Minibinder design against an ArnR1-like winged helix-turn-helix protein

The target was an ArnR1-like winged helix-turn-helix domain-containing protein from Euryarchaeota.

Target sequence: MTIGKTQVVERKSKGKVLDAMLESLQDLQWHSVEEIEEKSGLPEEKLASILSFFVDFDFISRAGEKSMAKITTLGLRFLALPRE

Starting binder sequence: MEEEEEEEEERLKFQIELLEALIDRAQERYRRLKRKAKQNNGDEELKKTAKLLKSLIEKLEERYRALIKELDEEEKN

Predicted complex (target, then binder):
Amino acid sequence: MTIGKTQVVERKSKGKVLDAMLESLQDLQWHSVEEIEEKSGLPEEKLASILSFFVDFDFISRAGEKSMAKITTLGLRFLALPRE
Amino acid sequence: MEEEEEEEEERLKFQIELLEALIDRAQERYRRLKRKAKQNNGDEELKKTAKLLKSLIEKLEERYRALIKELDEEEKN
């Protein structure tokens, strides 16, 4: 029972981190990857994986040789979806 | 050599965990969105969003299956 609770909490926790990262970009401005890393507190390696998936699934766009990120329309729509 | 293989395996495991979280979030939102679309049968924006989200979930699941297969191959070697 405890193991099942821990696994669910960890999955929900990762989901909240992903949502928070997208939320930090919802102002429709370009943000540096360094800024995103600093705010997230994630290791560079893990952040790179998250941003790569966000690009692959069209949640963000990149510019400046991948040094900058901006949320897409799809990313905004995903954030606006009912979460409760 | 061995260090590089372990780093690749760890990256794959993290990416699989990320996809599990994304799929979970997307599926939960899809179920809620479908309920709203039923309640608002004329709302074309809800229908378009549901189709986009369903397509996203399919892409996420496809990537998930590919990474699981890749991890299985790495563990056998």
């Amino acid at each position: 029972m405890t193991i099942g609770k821990t696994q669910v909490v960890e999955r929900k926790s990762k989901g909240k981190v992903l949502d928070a990262m997208l939320e930090s970009l919802q102002d429709l401005q370009w943000h540096s990857v360094e800024e995103i890393e600093e705010k997230s507190g994630l290791p560079e390696e893990k952040l790179a994986s998250i941003l790569s998936f966000f690009v692959d699934f069209d949640f963000i766009s990149r510019a400046g040789e991948k040094s900058m990120a901006k949320i897409t329309t799809l990313g905004l729509r995903f954030l606006a979806l009912p979460r409760e | 050599m061995e260090e590089e293989e372990e780093e690749e395996e760890e990256r794959l495991k993290f990416q699989i965990e990320l996809l599990e979280a994304l799929i979970d979030r997307a599926q939960e939102r899809y179920r809620r969105l479908k309920r709203k679309a039923k309640q608002n049968n004329g709302d074309e924006e809800l229908k378009k969003t549901a189709k986009l989200l369903k397509s996203l979930i399919e892409k996420l699941e496809e990537r998930y299956r590919a990474l699981i297969k890749e991890l299985d191959e790495e563990e056998k070697n």

All structures were computer models of the binder with its target, and all outcomes were predicted from those models rather than measured.

Trial 1 made the replacement p.Arg32Glu in the binder's first helix, and predicted affinity decreased sharply. Both side chains lay against the target's C-terminal Pro82, Arg83 and Glu84 and hydrogen-bonded to the Glu84 backbone. The new negative charge may have been repelled by that acidic chain end. Elsewhere, binder Asp24 lost target Arg11 and binder Leu53 lost target Phe78. The starting design remained the current lead.

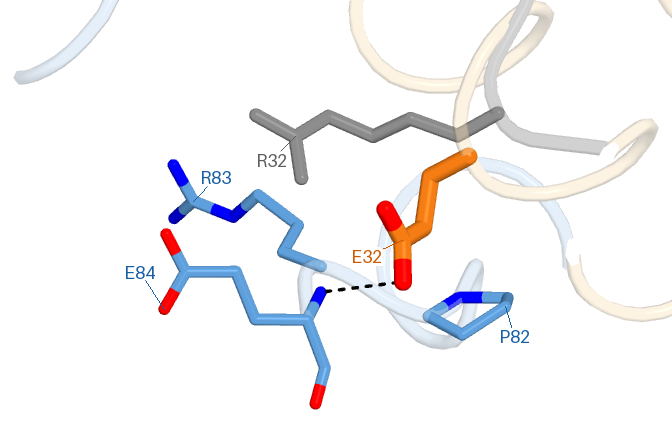
Binder p.Arg32Glu with target Pro82, Arg83 and Glu84, showing the old side chain in gray, the new one in orange and target residues in blue. Each close-up shows one of several predicted models, with close polar atoms joined by dashes; a bond that most other predictions lack is treated as absent in the text.

In trial 2, p.Leu52Ala in the second helix left predicted affinity essentially unchanged. Leucine had only grazed target Arg77, and alanine made no lasting contact, so there was probably little to lose. The replacement was not kept.

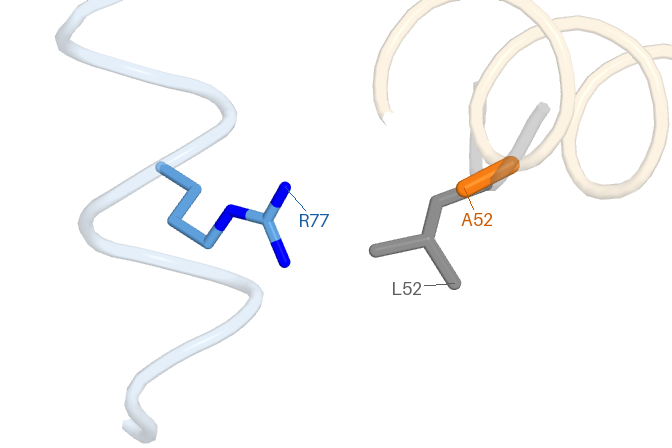
Binder p.Leu52Ala with target Arg77.

Trial 3 introduced p.Phe14Trp in the first helix, which increased predicted affinity. Phenylalanine had rested against target Lys14, Lys46 and Ser49. Tryptophan kept both lysines, exchanged Ser49 for Ile50 and hydrogen-bonded to the Lys46 backbone, while binder Asp24 lost target Arg11. The indole ring offers a broader nonpolar face and an NH donor, either of which could explain the gain. This design became the current lead.

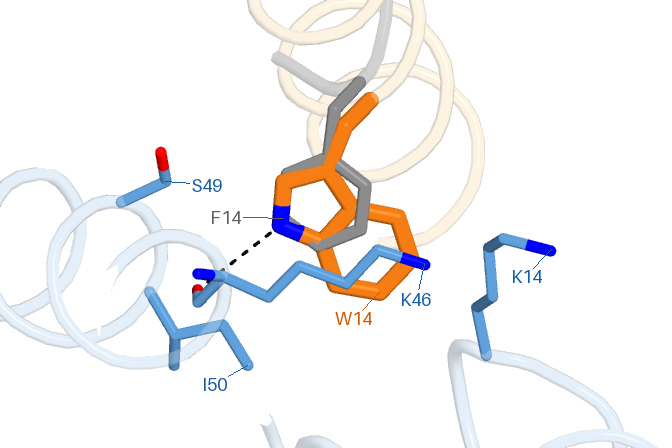
Binder p.Phe14Trp with target Lys14, Lys46, Ser49 and Ile50.

With p.Thr49Phe in trial 4, predicted affinity held about steady. Threonine, in the second helix, had hydrogen-bonded to target Arg77. Phenylalanine instead leaned on Arg77 and Leu81, and binder Leu52 reached target Leu74. The added packing may simply have offset the lost bond, and Thr49 was retained.

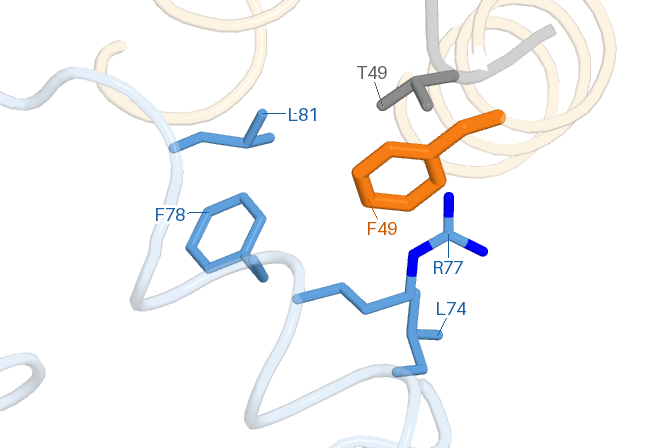
Binder p.Thr49Phe with target Leu74, Arg77, Phe78 and Leu81.

Trial 5 tested p.Arg32Leu, and predicted affinity increased. In the current lead, Arg32 had touched target Pro82, Arg83 and Glu84, forming a salt bridge with Glu84. Leucine gave up the bridge but stayed against Pro82 and Arg83. Together with the glutamate result, this suggested that the proline ring and the hydrocarbon part of Arg83 suited a nonpolar neighbor better than either charge. Leu32 was carried forward alongside Trp14.

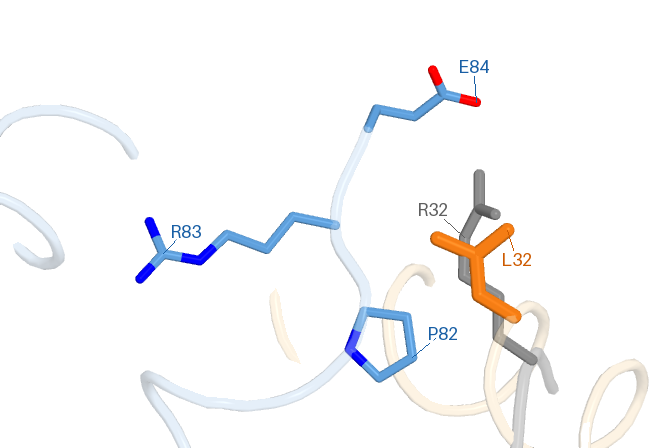
Binder p.Arg32Leu with target Pro82, Arg83 and Glu84.

The replacement in trial 6, p.Leu18Phe, brought a large decrease in predicted affinity. Leucine, in the first helix, had sat against target Ser49, Ile50 and Phe53. Phenylalanine kept Ile50 and Phe53, left Ser49 and reached target Lys14 and Leu18, while binder Leu22 gained target Phe57, Phe59 and Phe78. However, binder Trp14 lost its backbone hydrogen bond and binder Arg25 lost target Lys16. The ring may have been too bulky to fit without shifting the helix, so the extra contacts did not mean a better fit. It was discarded.

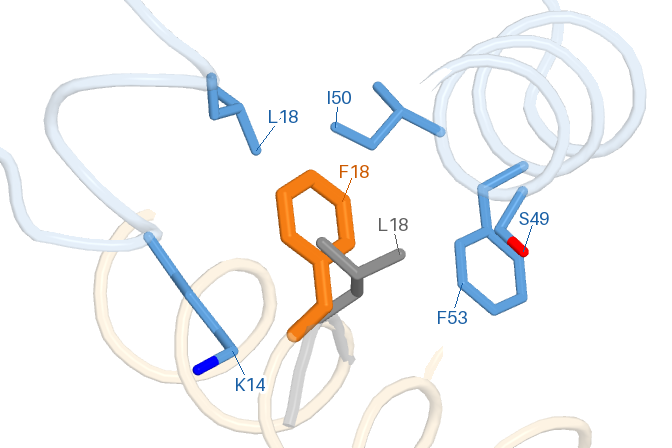
Binder p.Leu18Phe with target Lys14, Leu18, Ser49, Ile50 and Phe53.

Trial 7 combined p.Gln15Leu, p.Leu22Asn and p.Leu53Met, and predicted affinity decreased steeply. Binder position 15 left target Phe53 and only brushed Ser49. Asn22 kept leucine's contact with target Leu18 and added Phe53, while Met53 kept target Phe78 and Leu81. Among other shifts, binder Trp14 again lost its hydrogen bond. Placing a polar amide among hydrophobic side chains was a plausible cost, but no replacement was tested alone. None was kept.

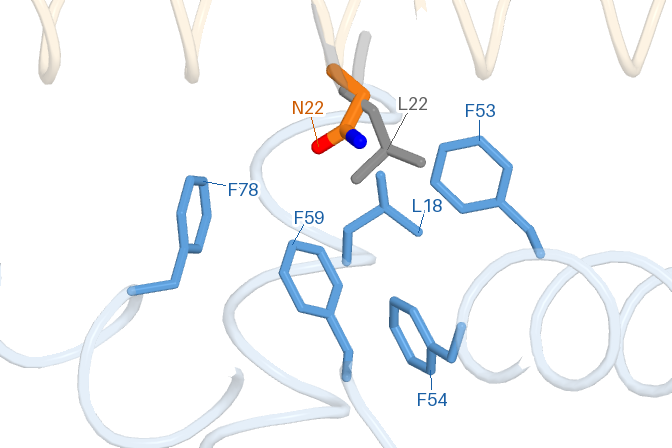
Binder p.Leu22Asn with target Leu18, Phe53, Phe54, Phe59 and Phe78.

In trial 8, p.Leu33Phe in the first helix decreased predicted affinity. Leucine had made only light contact with target Leu81 and Pro82, whereas phenylalanine pressed against both. The contacts did not explain the loss, and Leu33 stayed.

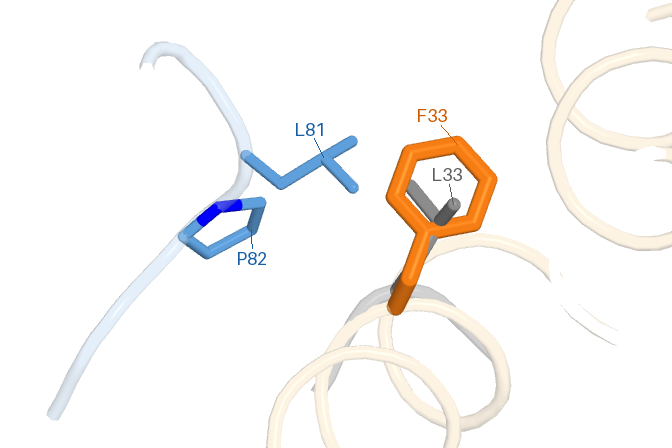
Binder p.Leu33Phe with target Leu81 and Pro82.

Trial 9 made p.Ala21Phe, also in the first helix, and predicted affinity decreased greatly. Alanine had nestled against target Lys14. Phenylalanine extended to target Arg11 and Leu18 as well, and binder Arg25 lost target Lys16. The two chains probably approached too closely here to accommodate a ring, and the current lead stood.

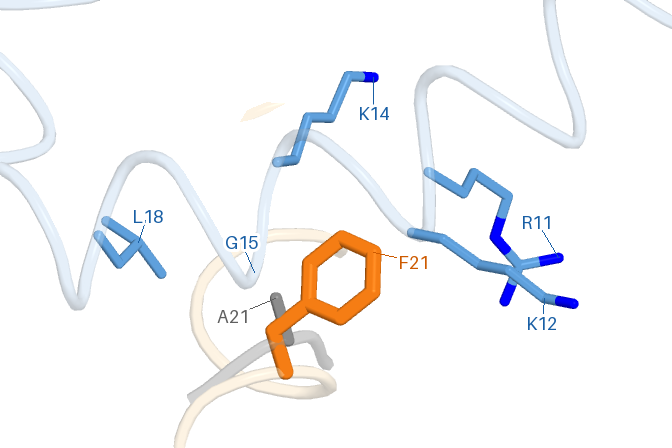
Binder p.Ala21Phe with target Arg11, Lys12, Lys14, Gly15 and Leu18.

The reversion p.Trp14Phe in trial 10 decreased predicted affinity. Phenylalanine touched target Lys46 and Ser49, giving up tryptophan's contacts with Lys14 and Ile50 and its bond to the Lys46 backbone. This agreed with trial 3, now with Leu32 present, and Trp14 was retained.

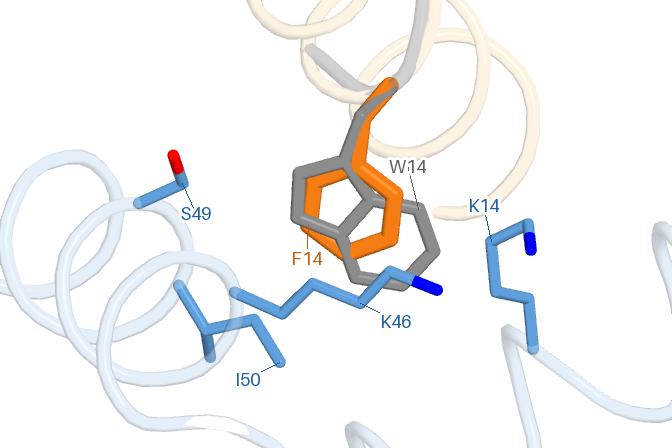
Binder p.Trp14Phe with target Lys14, Lys46, Ser49 and Ile50.

Trial 11 brought together p.Trp14Asp, p.Leu32Tyr and p.Arg63Tyr, with a large decrease in predicted affinity. The complex could not be modeled reliably, so the new contacts were unknown. The set removed the indole beside target Lys46, the leucine on target Pro82 and Arg83, and an arginine in the second helix that paired with target Asp56 and touched Phe57. Any of these losses could have contributed, and all three replacements were dropped.

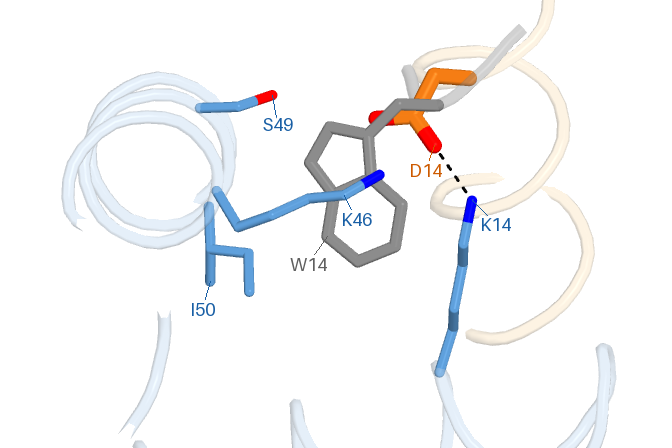
Binder p.Trp14Asp with target Lys14, Lys46, Ser49 and Ile50.

With p.Arg29Ile in trial 12, predicted affinity decreased markedly. Arginine, in the first helix, had formed a salt bridge with target Asp19 and lain along Phe78, Leu81 and Arg83. Isoleucine kept only Phe78 and Leu81. Nearby, binder Arg25 lost a hydrogen bond to the target Gly15 backbone and came close to the like charge of Arg83, and binder Ala21 lost target Lys14. Arg29 apparently earned its place by combining packing with a charge that reached Asp19, despite its own proximity to Arg83. It was retained.

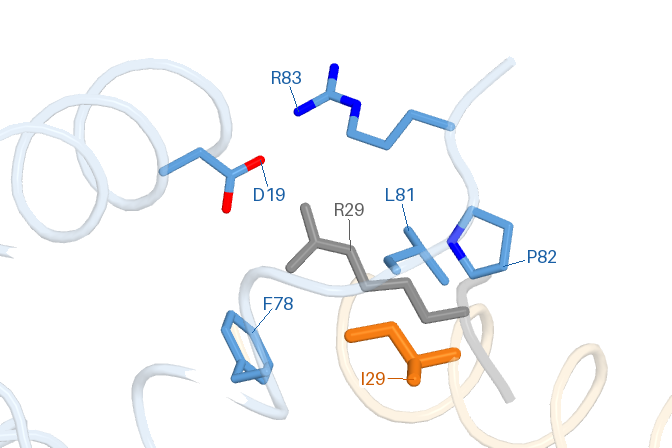
Binder p.Arg29Ile with target Asp19, Phe78, Leu81, Pro82 and Arg83.

Trial 13 combined p.Leu18Ile, p.Leu19Ile and p.Leu60Met, and predicted affinity increased. Ile18 kept target Ile50 and Phe53 and traded Ser49 for target Leu18. Ile19 held the same Phe53 and Phe57 as before, and Met60, in the second helix, added target Phe59 to Phe57. Binder Trp14 also gained target Leu42 and binder Leu22 gained Phe53 and Phe57, although binder Arg25 lost its bond to Gly15 and its contact with Lys16. Reshaping these side chains with little change in size may have seated the hydrophobic surfaces more closely, but their separate effects were unknown. All three entered the current lead.

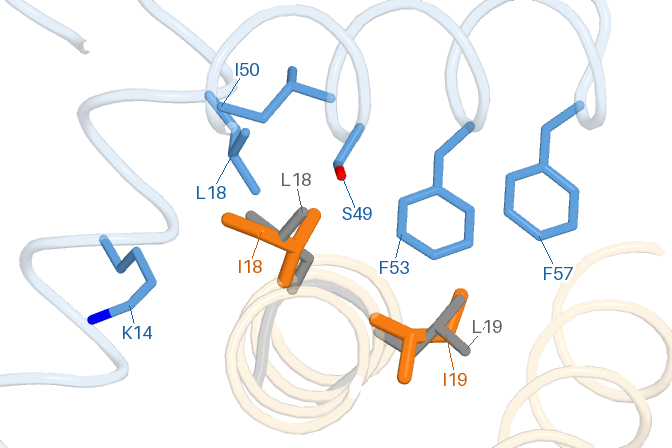
Binder p.Leu18Ile and p.Leu19Ile with target Lys14, Leu18, Ser49, Ile50, Phe53 and Phe57.

In trial 14, p.Leu33Ile made no appreciable difference to predicted affinity. Isoleucine turned leucine's glancing contact with target Leu81 and Pro82 into a steady one, and binder Thr49 reached Leu81. As with phenylalanine, more contact here brought no benefit, and the replacement was not adopted.

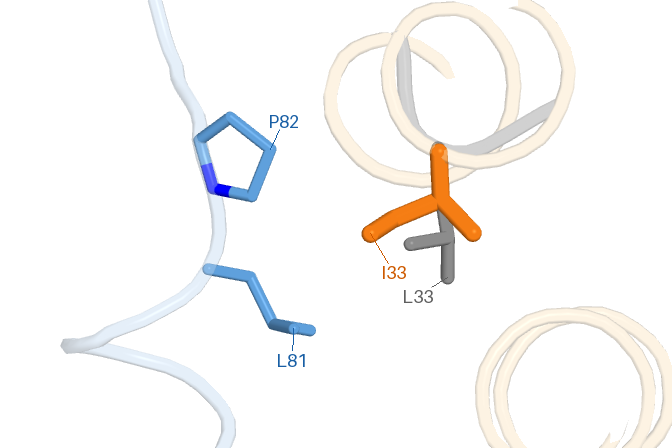
Binder p.Leu33Ile with target Leu81 and Pro82.

Trial 15 made p.Glu7Lys, p.Glu17Leu and p.Glu61Lys, and predicted affinity stayed about level. Binder positions 7 and 61 had no lasting target contact before or after. Leu17 lost glutamate's salt bridge to target Lys14 but lay against that lysine and Glu10. The bridge therefore seemed dispensable in this combination, and the current lead was unchanged.

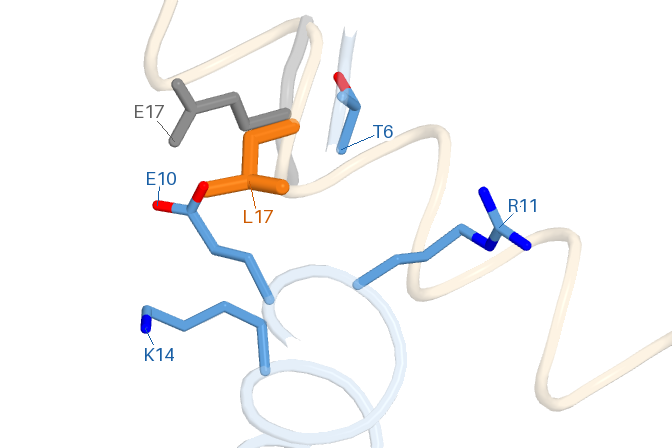
Binder p.Glu17Leu with target Thr6, Glu10, Arg11 and Lys14.

In trial 16, p.Arg11Thr, p.Leu53Tyr and p.Lys59Tyr together decreased predicted affinity by a wide margin. Binder position 11 only skimmed target Ser49 in either form. Tyr53 kept target Phe78, added Leu81 and hydrogen-bonded to the Phe78 backbone. Tyr59 kept target Phe57 but lost lysine's bond to the Asp56 backbone. Binder Ala26 and Leu56 both lost target Phe78, and binder Glu28 lost a bond to the target Glu84 backbone. Tyr53 may have crowded its neighbors away from Phe78, though its effect was not isolated. The set was dropped.

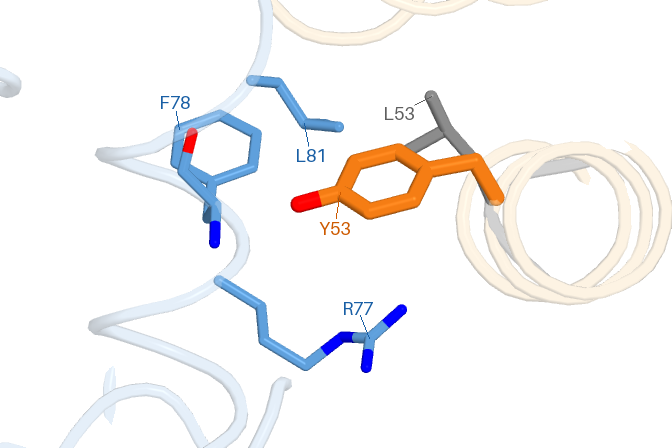
Binder p.Leu53Tyr with target Arg77, Phe78 and Leu81.

The best design was that of trial 13, carrying p.Phe14Trp, p.Leu18Ile, p.Leu19Ile, p.Arg32Leu and p.Leu60Met. Its predicted affinity was far higher than that of the starting design, and its interface was modeled with confidence.

Final binder sequence: MEEEEEEEEERLKWQIEIIEALIDRAQERYRLLKRKAKQNNGDEELKKTAKLLKSLIEKMEERYRALIKELDEEEKN

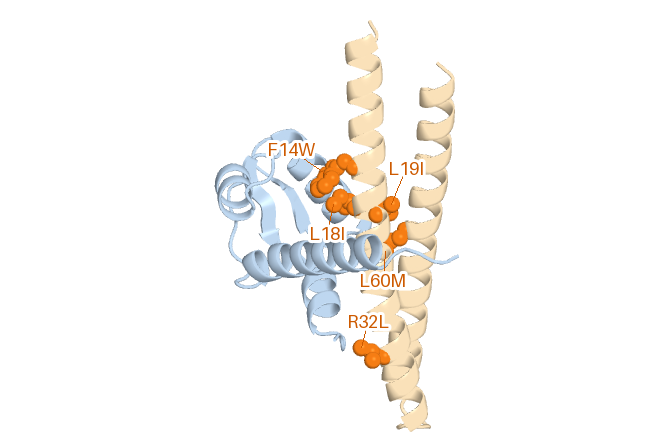
The final complex, with the target in pale blue, the binder in pale orange and side chains that differ from the start as orange spheres.

Overall, the predictions favored medium-sized nonpolar side chains at binder positions 18, 19, 22, 53, 56 and 60, covering target Leu18, Ile50, Phe53, Phe57, Phe59 and Phe78, although most of that evidence came from contacts and combined replacements. Single replacements supported tryptophan at binder position 14 beside target Lys46, a small residue at 21 against target Lys14, arginine at 29 reaching target Asp19, and leucine at 32 on target Pro82 and Arg83. Binder Arg25 and Arg63 also paired with target Asp19 and Asp56, respectively, but were never tested alone. Binder positions 7, 17, 49, 52 and 61 tolerated the replacements tried. The predictions argued against phenylalanine at 18, 21 or 33, a negative charge at 32, and giving up the salt bridge at 29 for hydrophobic contact alone.